Editing a minibinder against a Holophagaceae outer membrane beta-barrel protein

The surface this binder covers is a stretch of beta strands, largely hydrophobic at one end and more polar at the other. It belongs to an outer membrane protein beta-barrel domain-containing protein from Holophagaceae. All the structures and outcomes here are computed, and none is measured.

Target: MLRVLRNPVLILCAAGLAPLFAEEPKPAPETPACHTWHWRHRDRSEFAWQVQANMPAKELGTALDHTTGLGLGVQWNRYFKDGLSRRTRLEWNVFPEGGPAGTPALKTKASNYVLSFDHLYHFSGQFKGPYVLAGLGGVRWFFDRTPASGPRVSSHTTKLAVTAGAGYRFNRALSAEVRYLVSSVDRTYDGNVLQASAGIRF

Starting binder: DEARRAAARILDEQERALRERLKEAKGDGDKDDEADAQAGLARVEATRQALDNGEDPVIVVIKILFIYNNYF

The predicted pose of the binder on its target:
């Protein structure tokens, strides 16, 4: 259940159903027949593995020498009505070491974990066709810095994130998605990453 | 601080909503919905204790988002 009691206007707008909202819990006292809210019993859950390429944008891209990070993860989709679903996505991404080759410059290796909670709208149904998404979540960045002289220094930070994107389900097994993740890393750099991913369901 | 107070208010609202859902589930005899609401309440309480124990407000907000996404 999921309900959307926290009532973000987004969920109410995404559902587009004021009668559905009014039909929920308020008539609990005397509407016996089918007033029971059975989202869990009627929900269709779908698990998927995913792989993604991460392209750091703006200041983060400069800091990582515009390297492409690679990652993998899992996602769980819960489908409520035709076209609407909620997704929990957990991923782990690693970025190759960045920095000018052949210099005594600092080498930086970055990685992160992302936990995101997206709302998806599927235009043609949930197993085929295009969809859009928006969501919120958190990202935990890890940096290992190796100075030219001195010990390796590790640091980490956890920040909130906002996501938005679009994707396409080719069939029940395969999907492709482009998602932009907005977050911050520190006072100087944002943590903005453009993600291209493939979803695989067995 | 301000973030901690906001998180506390949100957790209070989450608890109130889930208690109402639990009450409705018990009245309807829906054991699955009752268990789901109880699990949500346990998660809210664990998050409140983490907030009271000084956990980073960012992590608390992520936990609040988890609760909204999975129990509402």
């Amino acid at each position: 259940m999921l309900r959307v009691l926290r009532n973000p206007v987004l969920i109410l707008c995404a559902a587009g159903l004021a009668p559905l909202f009014a039909e929920e819990p308020k008539p609990a006292p005397e509407t016996p027949a089918c007033h029971t809210w059975h989202w869990r019993h009627r929900d269709r859950s779908e698990f998927a593995w995913q792989v993604q390429a991460n392209m750091p944008a703006k200041e983060l891209g400069t800091a990582l020498d515009h390297t492409t990070g690679l990652g993998l993860g899992v996602q769980w989709n819960r489908y409520f009505k035709d076209g609407l679903s909620r997704r929990t996505r957990l991923e782990w991404n690693v970025f190759p070491e960045g920095g000018p080759a052949g210099t005594p410059a600092l080498k930086t290796k970055a990685s992160n974990y992302v936990l995101s909670f997206d709302h998806l709208y599927h235009f043609s149904g949930q197993f085929k066709g295009p969809y859009v998404l928006a969501g919120l979540g958190g990202v935990r960045w890890f940096f290992d810095r190796t100075p030219a002289s001195g010990p390796r220094v590790s640091s980490h930070t956890t920040k909130l994130a906002v996501t938005a994107g679009a994707g396409y389900r080719f069939n029940r097994a395969l999907s492709a998605e482009v998602r932009y993740l907005v977050s911050s890393v520190d006072r100087t750099y944002d943590g903005n990453v453009l993600q291209a991913s493939a979803g695989i369901r067995f | 601080d301000e973030a901690r107070r906001a998180a506390a208010r949100i957790l209070d609202e989450q608890e109130r909503a889930l208690r109402e859902r639990l009450k409705e589930a018990k009245g309807d005899g829906d054991k699955d919905d009752e268990a789901d609401a109880q699990a949500g309440l346990a998660r809210v309480e664990a998050t409140r204790q983490a907030l009271d124990n000084g956990e980073d407000p960012v992590i608390v907000v992520i936990k609040i988002l988890f609760i909204y996404n999975n129990y509402f």

The binder has 72 residues and three helices, and helix 3 makes most of the contact. Its V58, V61, I62, L65 and F66 cover target F117, L136, G138 and T158 to L160. Further along, binder N69 hydrogen bonds to target R78 and T88, and the terminal F72 makes a backbone hydrogen bond to target R86. Each candidate is built from the best design so far, the working design, and compared with it.

The first candidate is L65Y, and its predicted binding falls far short of the starting design's. In helix 3, the leucine rests against target F117 and L136, whereas the tyrosine variant cannot be placed on the target with confidence. A larger ring with a hydroxyl probably fits this hydrophobic spot poorly, and L65 stays.

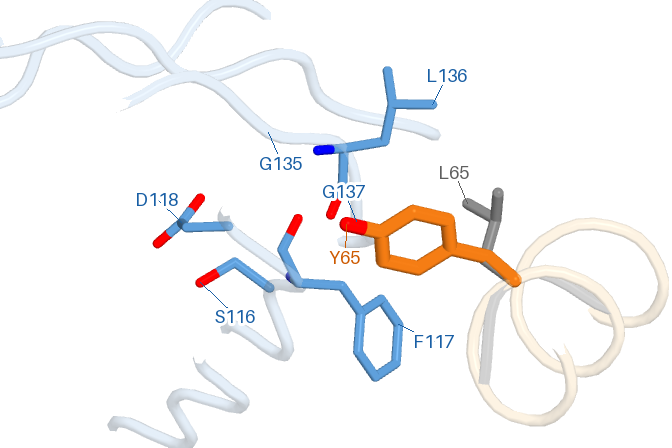
L65Y laid onto the earlier pose, with the old side chain gray, the new one orange and target residues, including F117 and L136, blue. In every panel, a dashed line is a polar contact in that particular model; the description keeps to bonds found in a majority of the models.

With D36R, the complex is predicted to form more readily. The aspartate in helix 2 has no steady contact, and the arginine lies near target R78, a like charge that hardly explains a gain. The pose shifts, however, and binder N70 and F72 gain hydrogen bonds to target T88 and R78 respectively, so the benefit may be indirect. D36R is carried forward.

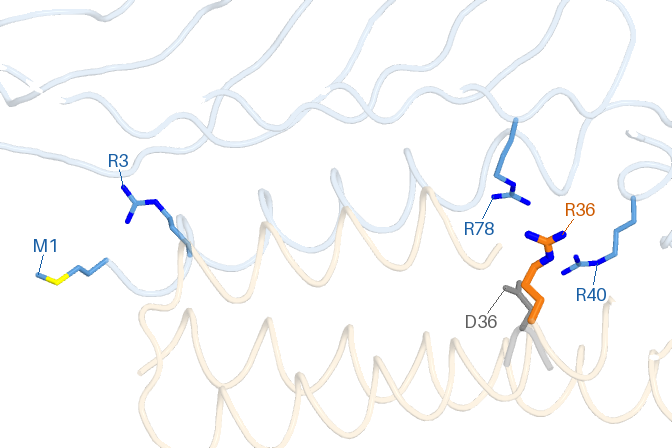
D36R with target M1, R3, R40 and R78.

The candidate with N53Q, N69H and Y71F looks like an improvement in the prediction. In a shifted pose, H69 gives up the asparagine's hydrogen bond to target T88, but adds packing against target D118 and H119 and a bond to the D118 backbone. Position 53 remains out of contact, and either ring at 71 only grazes target R78. The histidine makes the most visible change, though its share cannot be separated. All three edits are kept.

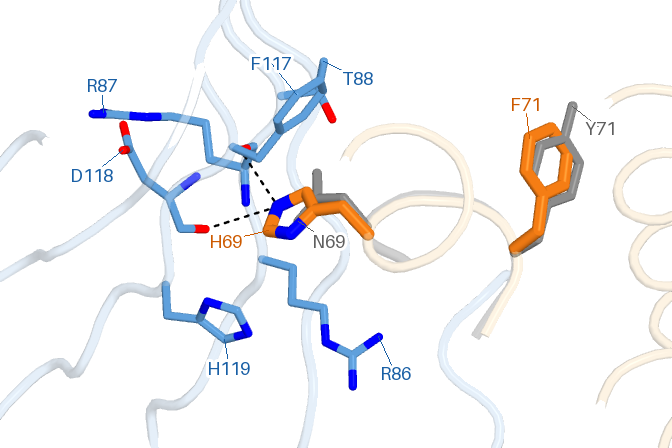
N69H and Y71F with target R86 to T88 and F117 to H119.

Together, A39M and R43G raise the binder's predicted affinity. Neither helix 2 position holds the target steadily before or after. The binder resettles, bringing its I62 against target F117 and its Y68 against target A18 and A22. Meanwhile binder D33 loses a salt bridge to target R40, and binder F72 its bond to target R86. The new packing may outweigh those losses, and both edits join the working design.

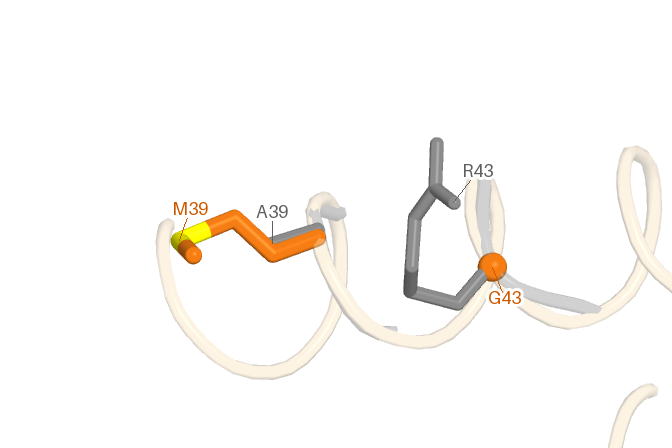
A39M and R43G, with the old binder laid onto the new pose and no target residue close enough to draw.

A candidate combining D28A, Y68I and N70K is expected to come out far behind the working design. It has no reliable placement, so only the old contacts offer clues. Binder D28 has no steady partner, Y68 lies against target A18 and A22, and N70 hydrogen bonds to target T88. Losing the ring or the amide could be responsible, and the edits are dropped.

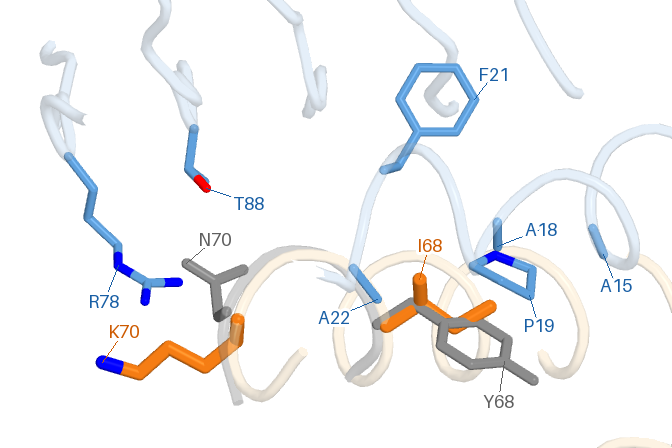
Y68I and N70K laid onto the earlier pose, near target A18, A22, R78 and T88.

Next to the working design, the candidate with Y68E and H69D is predicted to bind far worse. It adopts a different pose, where E68 hydrogen bonds to target H35 in place of the tyrosine's packing. D69 gains a salt bridge to target R78 and a bond to target T88, but loses the histidine's contacts with target R86, R87, D118 and H119. The new polar contacts apparently do not repay those losses.

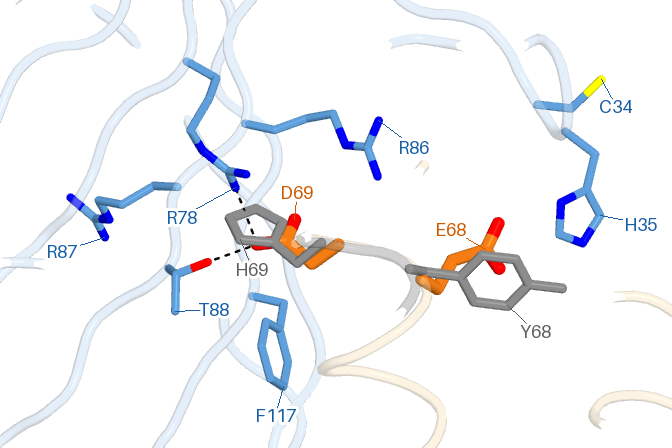
Y68E and H69D, with the old binder laid onto the new pose, near target H35, R78, T88 and F117.

The R21K candidate's modelled binding roughly matches the working design's. This helix 1 arginine only brushes target A22 and E23, and the lysine brushes A22 alone. Keeping the charge at such a peripheral site seems to change little, and R21 stays.

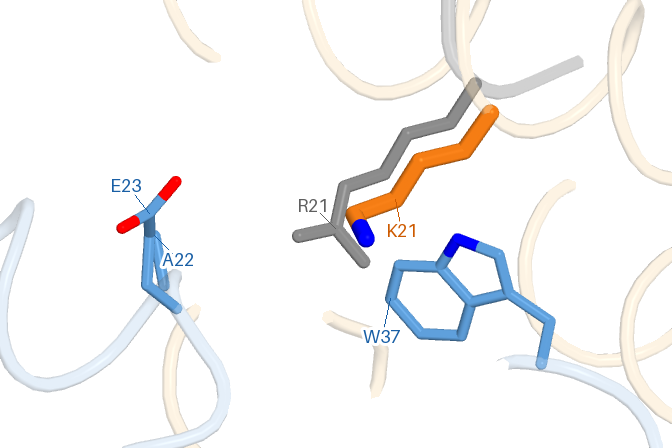
R21K with target A22, E23 and W37.

If the binder takes E24K, H69N and F72Q, its complex is expected to form less readily. Position 24 has no steady contact either way. N69 recovers the bond to target T88 but lets go of target R86, D118 and H119, while Q72 lacks the phenylalanine's packing on target A22. As the pose shifts, binder Y68 also leaves A22, and binder R21 approaches the like charge of target R78. Any of these could contribute, and no edit is kept.

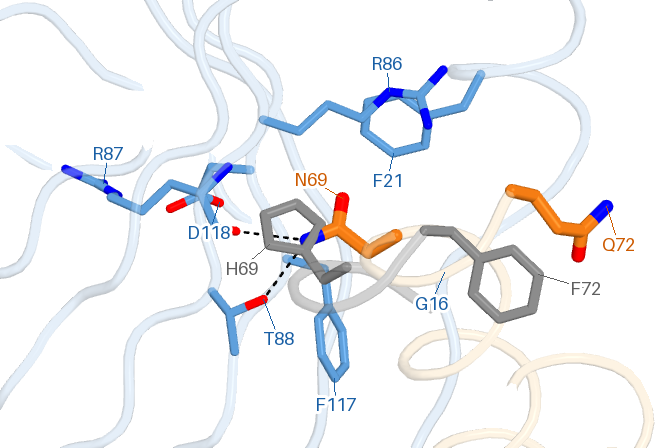
H69N and F72Q with target G16, F21, R86, T88 and F117.

The combination of R21K, D28A and L65V honestly looks like a wash in the prediction. Neither helix 1 replacement makes a steady contact. V65 still reaches target F117 but no longer L136, and binder H69 slips off target H119. Position 65 seems to tolerate a smaller aliphatic side chain much better than tyrosine. The working design is unchanged.

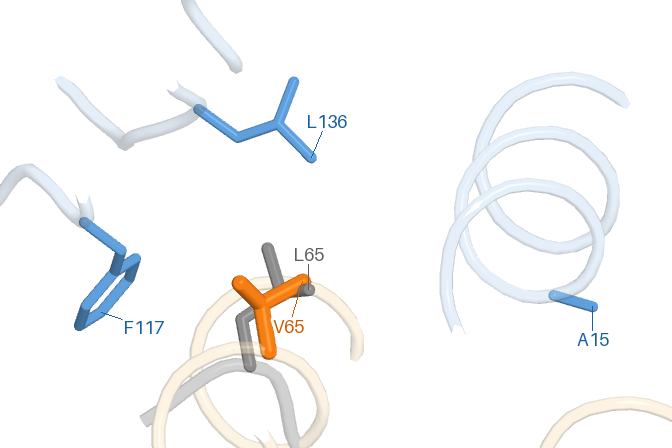
L65V with target A15, F117 and L136.

H69E alone makes the binder far weaker in predicted affinity. Glutamate keeps the backbone bond to target R78 and the packing on target R86 and F117, but loses the bonds to the backbone of target R87 and D118. The pose shifts, pulling binder I62 off target F117 and binder Y68 off target A18. A carboxylate cannot donate a hydrogen bond to a backbone carbonyl, which may be why it fares badly despite the nearby arginines.

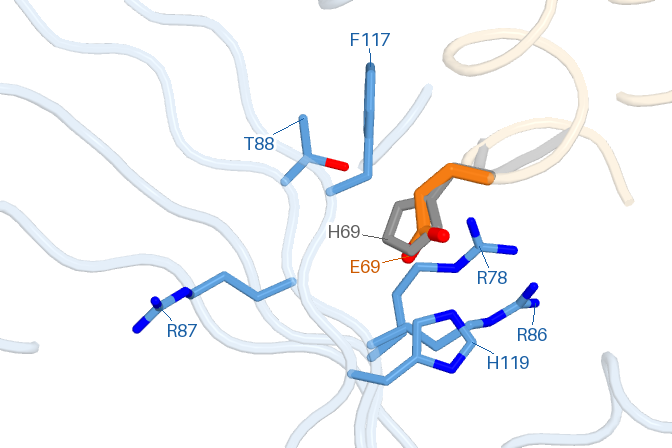
H69E, with the old binder laid onto the new pose, near target R78, R86, R87 and F117.

With A6P, R21Y and F72A, the candidate is predicted to finish behind the working design. Y21 and A72 only skim the target. The F72 packing on target A22 disappears, and in the shifted pose binder Y68 leaves target A18 and A22. Position 6 has no steady contact, although proline could disturb helix 1. The cause may lie in packing or in folding, and the edits are set aside.

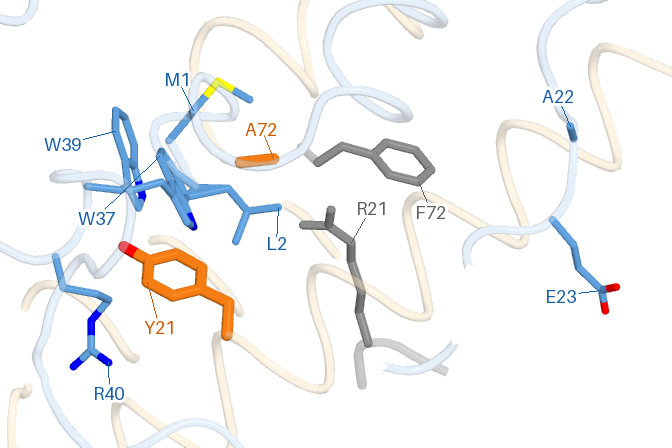
F72A and R21Y with target A22, E23, W37 and W39.

Compared with the working design, the candidate with I59T, K63M and H69N is computed to bind better. Position 59 stays in slight contact with target T158. Where K63 has no steady partner, M63 lies against P8 and L12 in a helical part of the target. The pose shifts, and binder F66 gains target L12, C13 and G16, while binder Y68 and F72 lose their alanine contacts. N69 again trades target D118 and H119 for T88. The new hydrophobic packing is a plausible source of the gain, but no edit is isolated. All three are carried forward.

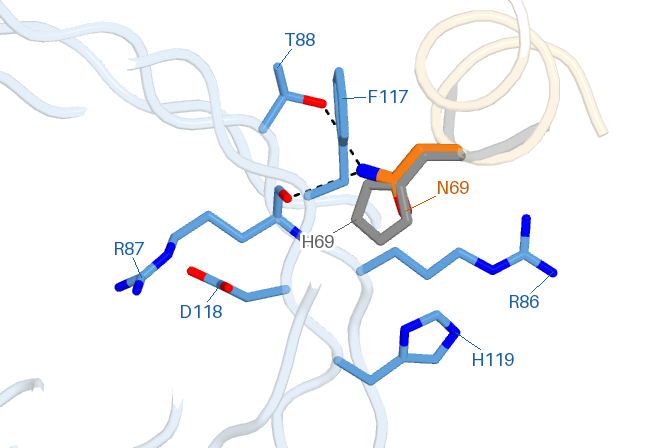
H69N, with the old binder laid onto the new pose, near target R86 to T88 and F117 to H119.

For D30W, Y68S and F71N together, predicted binding falls far below the working design's. Before the edits, the loop residue D30 has no steady contact, Y68 makes a backbone hydrogen bond to target R86, and F71 covers target A15 and G16. Afterwards, no dependable pose emerges. Such small target residues leave room for a ring to lie close, so replacing F71 may be costly, though the other edits could matter too.

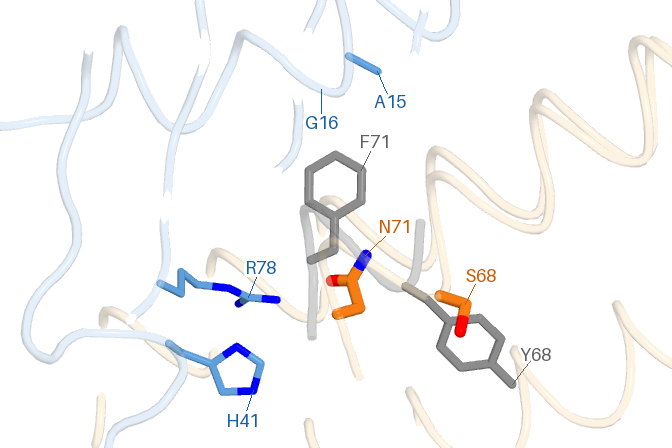
F71N and Y68S with target A15, G16, H41 and R78.

With V58T, L65I and N69Q, the complex is predicted to form far less readily. T58 keeps the valine's contacts with target T158 to L160, but brings a hydroxyl to them. I65 loses target L136, and Q69 exchanges the bond to target T88 for one to the target D118 backbone. Binder F72 regains its bond to target R86. Similar losses at 65 and 69 are tolerated in earlier candidates, so the contacts do not explain so large a drop.

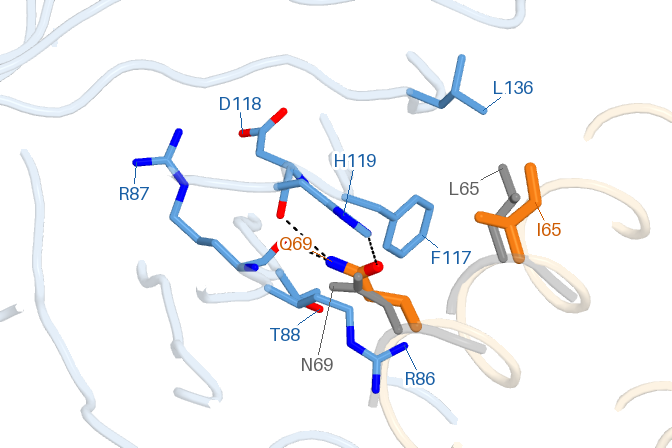
N69Q and L65I with target T88, F117, D118 and L136.

The candidate carrying D32K, R36K and E55L looks like a large step backward in predicted binding. Position 32 only grazes a target loop either way. By now binder R36 has a salt bridge to target D43, which K36 loses while staying near the positive target R78. L55 gains packing on target P8, and binder M63 and I67 pick up target V9 and L12. Poorer charge pairing may outweigh that packing, although the edits are not tried separately.

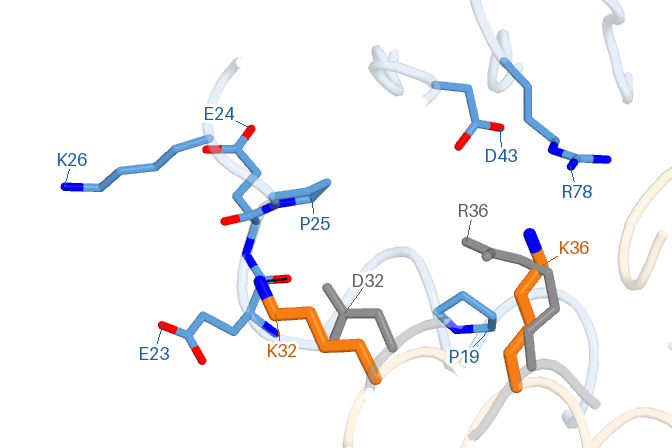
R36K and D32K with target E23, E24, P25, D43 and R78.

K31E, I64N and N69H together lower the binder's expected affinity. Positions 31 and 64 have no steady contact before or after, and H69 again reaches target D118 and H119 at the expense of T88. The pose shifts, separating binder R36 from target D43, binder M63 from target P8 and binder F66 from target C13. Histidine may suit this arrangement less well, or I64N may unsettle helix 3. N69 stays.

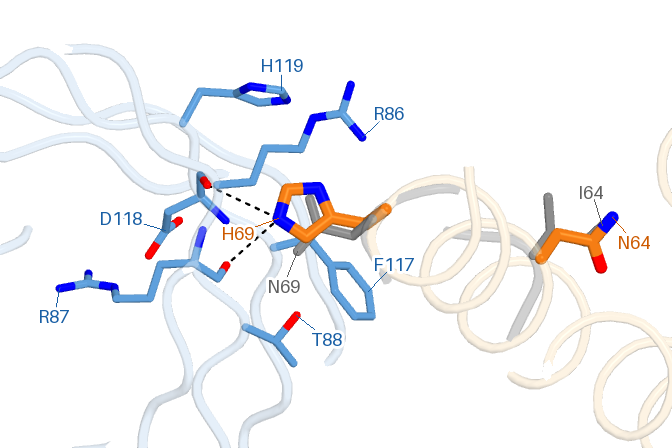
N69H and I64N with target R86 to T88 and F117 to H119.

A candidate with R21N, F71K and F72E is expected to land far behind the working design. Binder R21 has no steady contact at this stage, F71 sits on target A15 and G16, and F72 lightly touches target R78 and R86. The variant's position on the target is uncertain. As with F71N, losing the ring at 71 is a reasonable suspect, but again other edits accompany it.

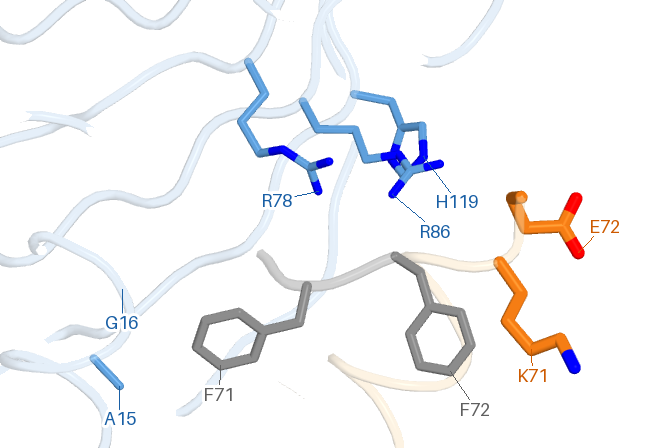
F71K and F72E laid onto the earlier pose, near target A15, G16, R78 and R86.

The best design overall is the one reached with I59T, K63M and H69N, and it is predicted to bind far better than the start, with a confidently modelled interface. It carries D36R, A39M, R43G, N53Q, I59T, K63M and Y71F, with position 69 back at its original asparagine.

Final binder: DEARRAAARILDEQERALRERLKEAKGDGDKDDEARAQMGLAGVEATRQALDQGEDPVTVVIMILFIYNNFF

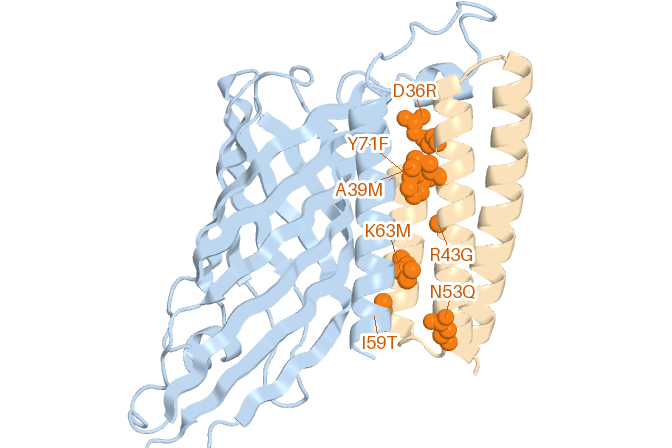
The final complex, with the target pale blue, the binder pale orange and side chains that differ from the start as orange spheres.

The predictions favor a binder whose helix 3 presents hydrophobic side chains to both the strands and the helical part of the target. Aliphatic residues at binder 58, 61, 62 and 65 cover the patch around target F117, L136 and L160. Binder M39, M63 and F71 meet the target helix between P8 and A18, and binder F66 spans both surfaces. At the polar end, the favored designs have asparagine or histidine at 69, bonding to the target backbone, and asparagine at 70, which finally bonds to target W76 and T88. Arginine is favored at binder 36, where it comes to pair with target D43.

The clearest things to avoid are tyrosine at 65 and glutamate at 69, each predicted to be very damaging alone. With less certainty, because the edits come in groups, the predictions also disfavor aspartate or glutamine at 69, lysine at 36 or 70, and removing the aromatic rings at 68, 71 and 72.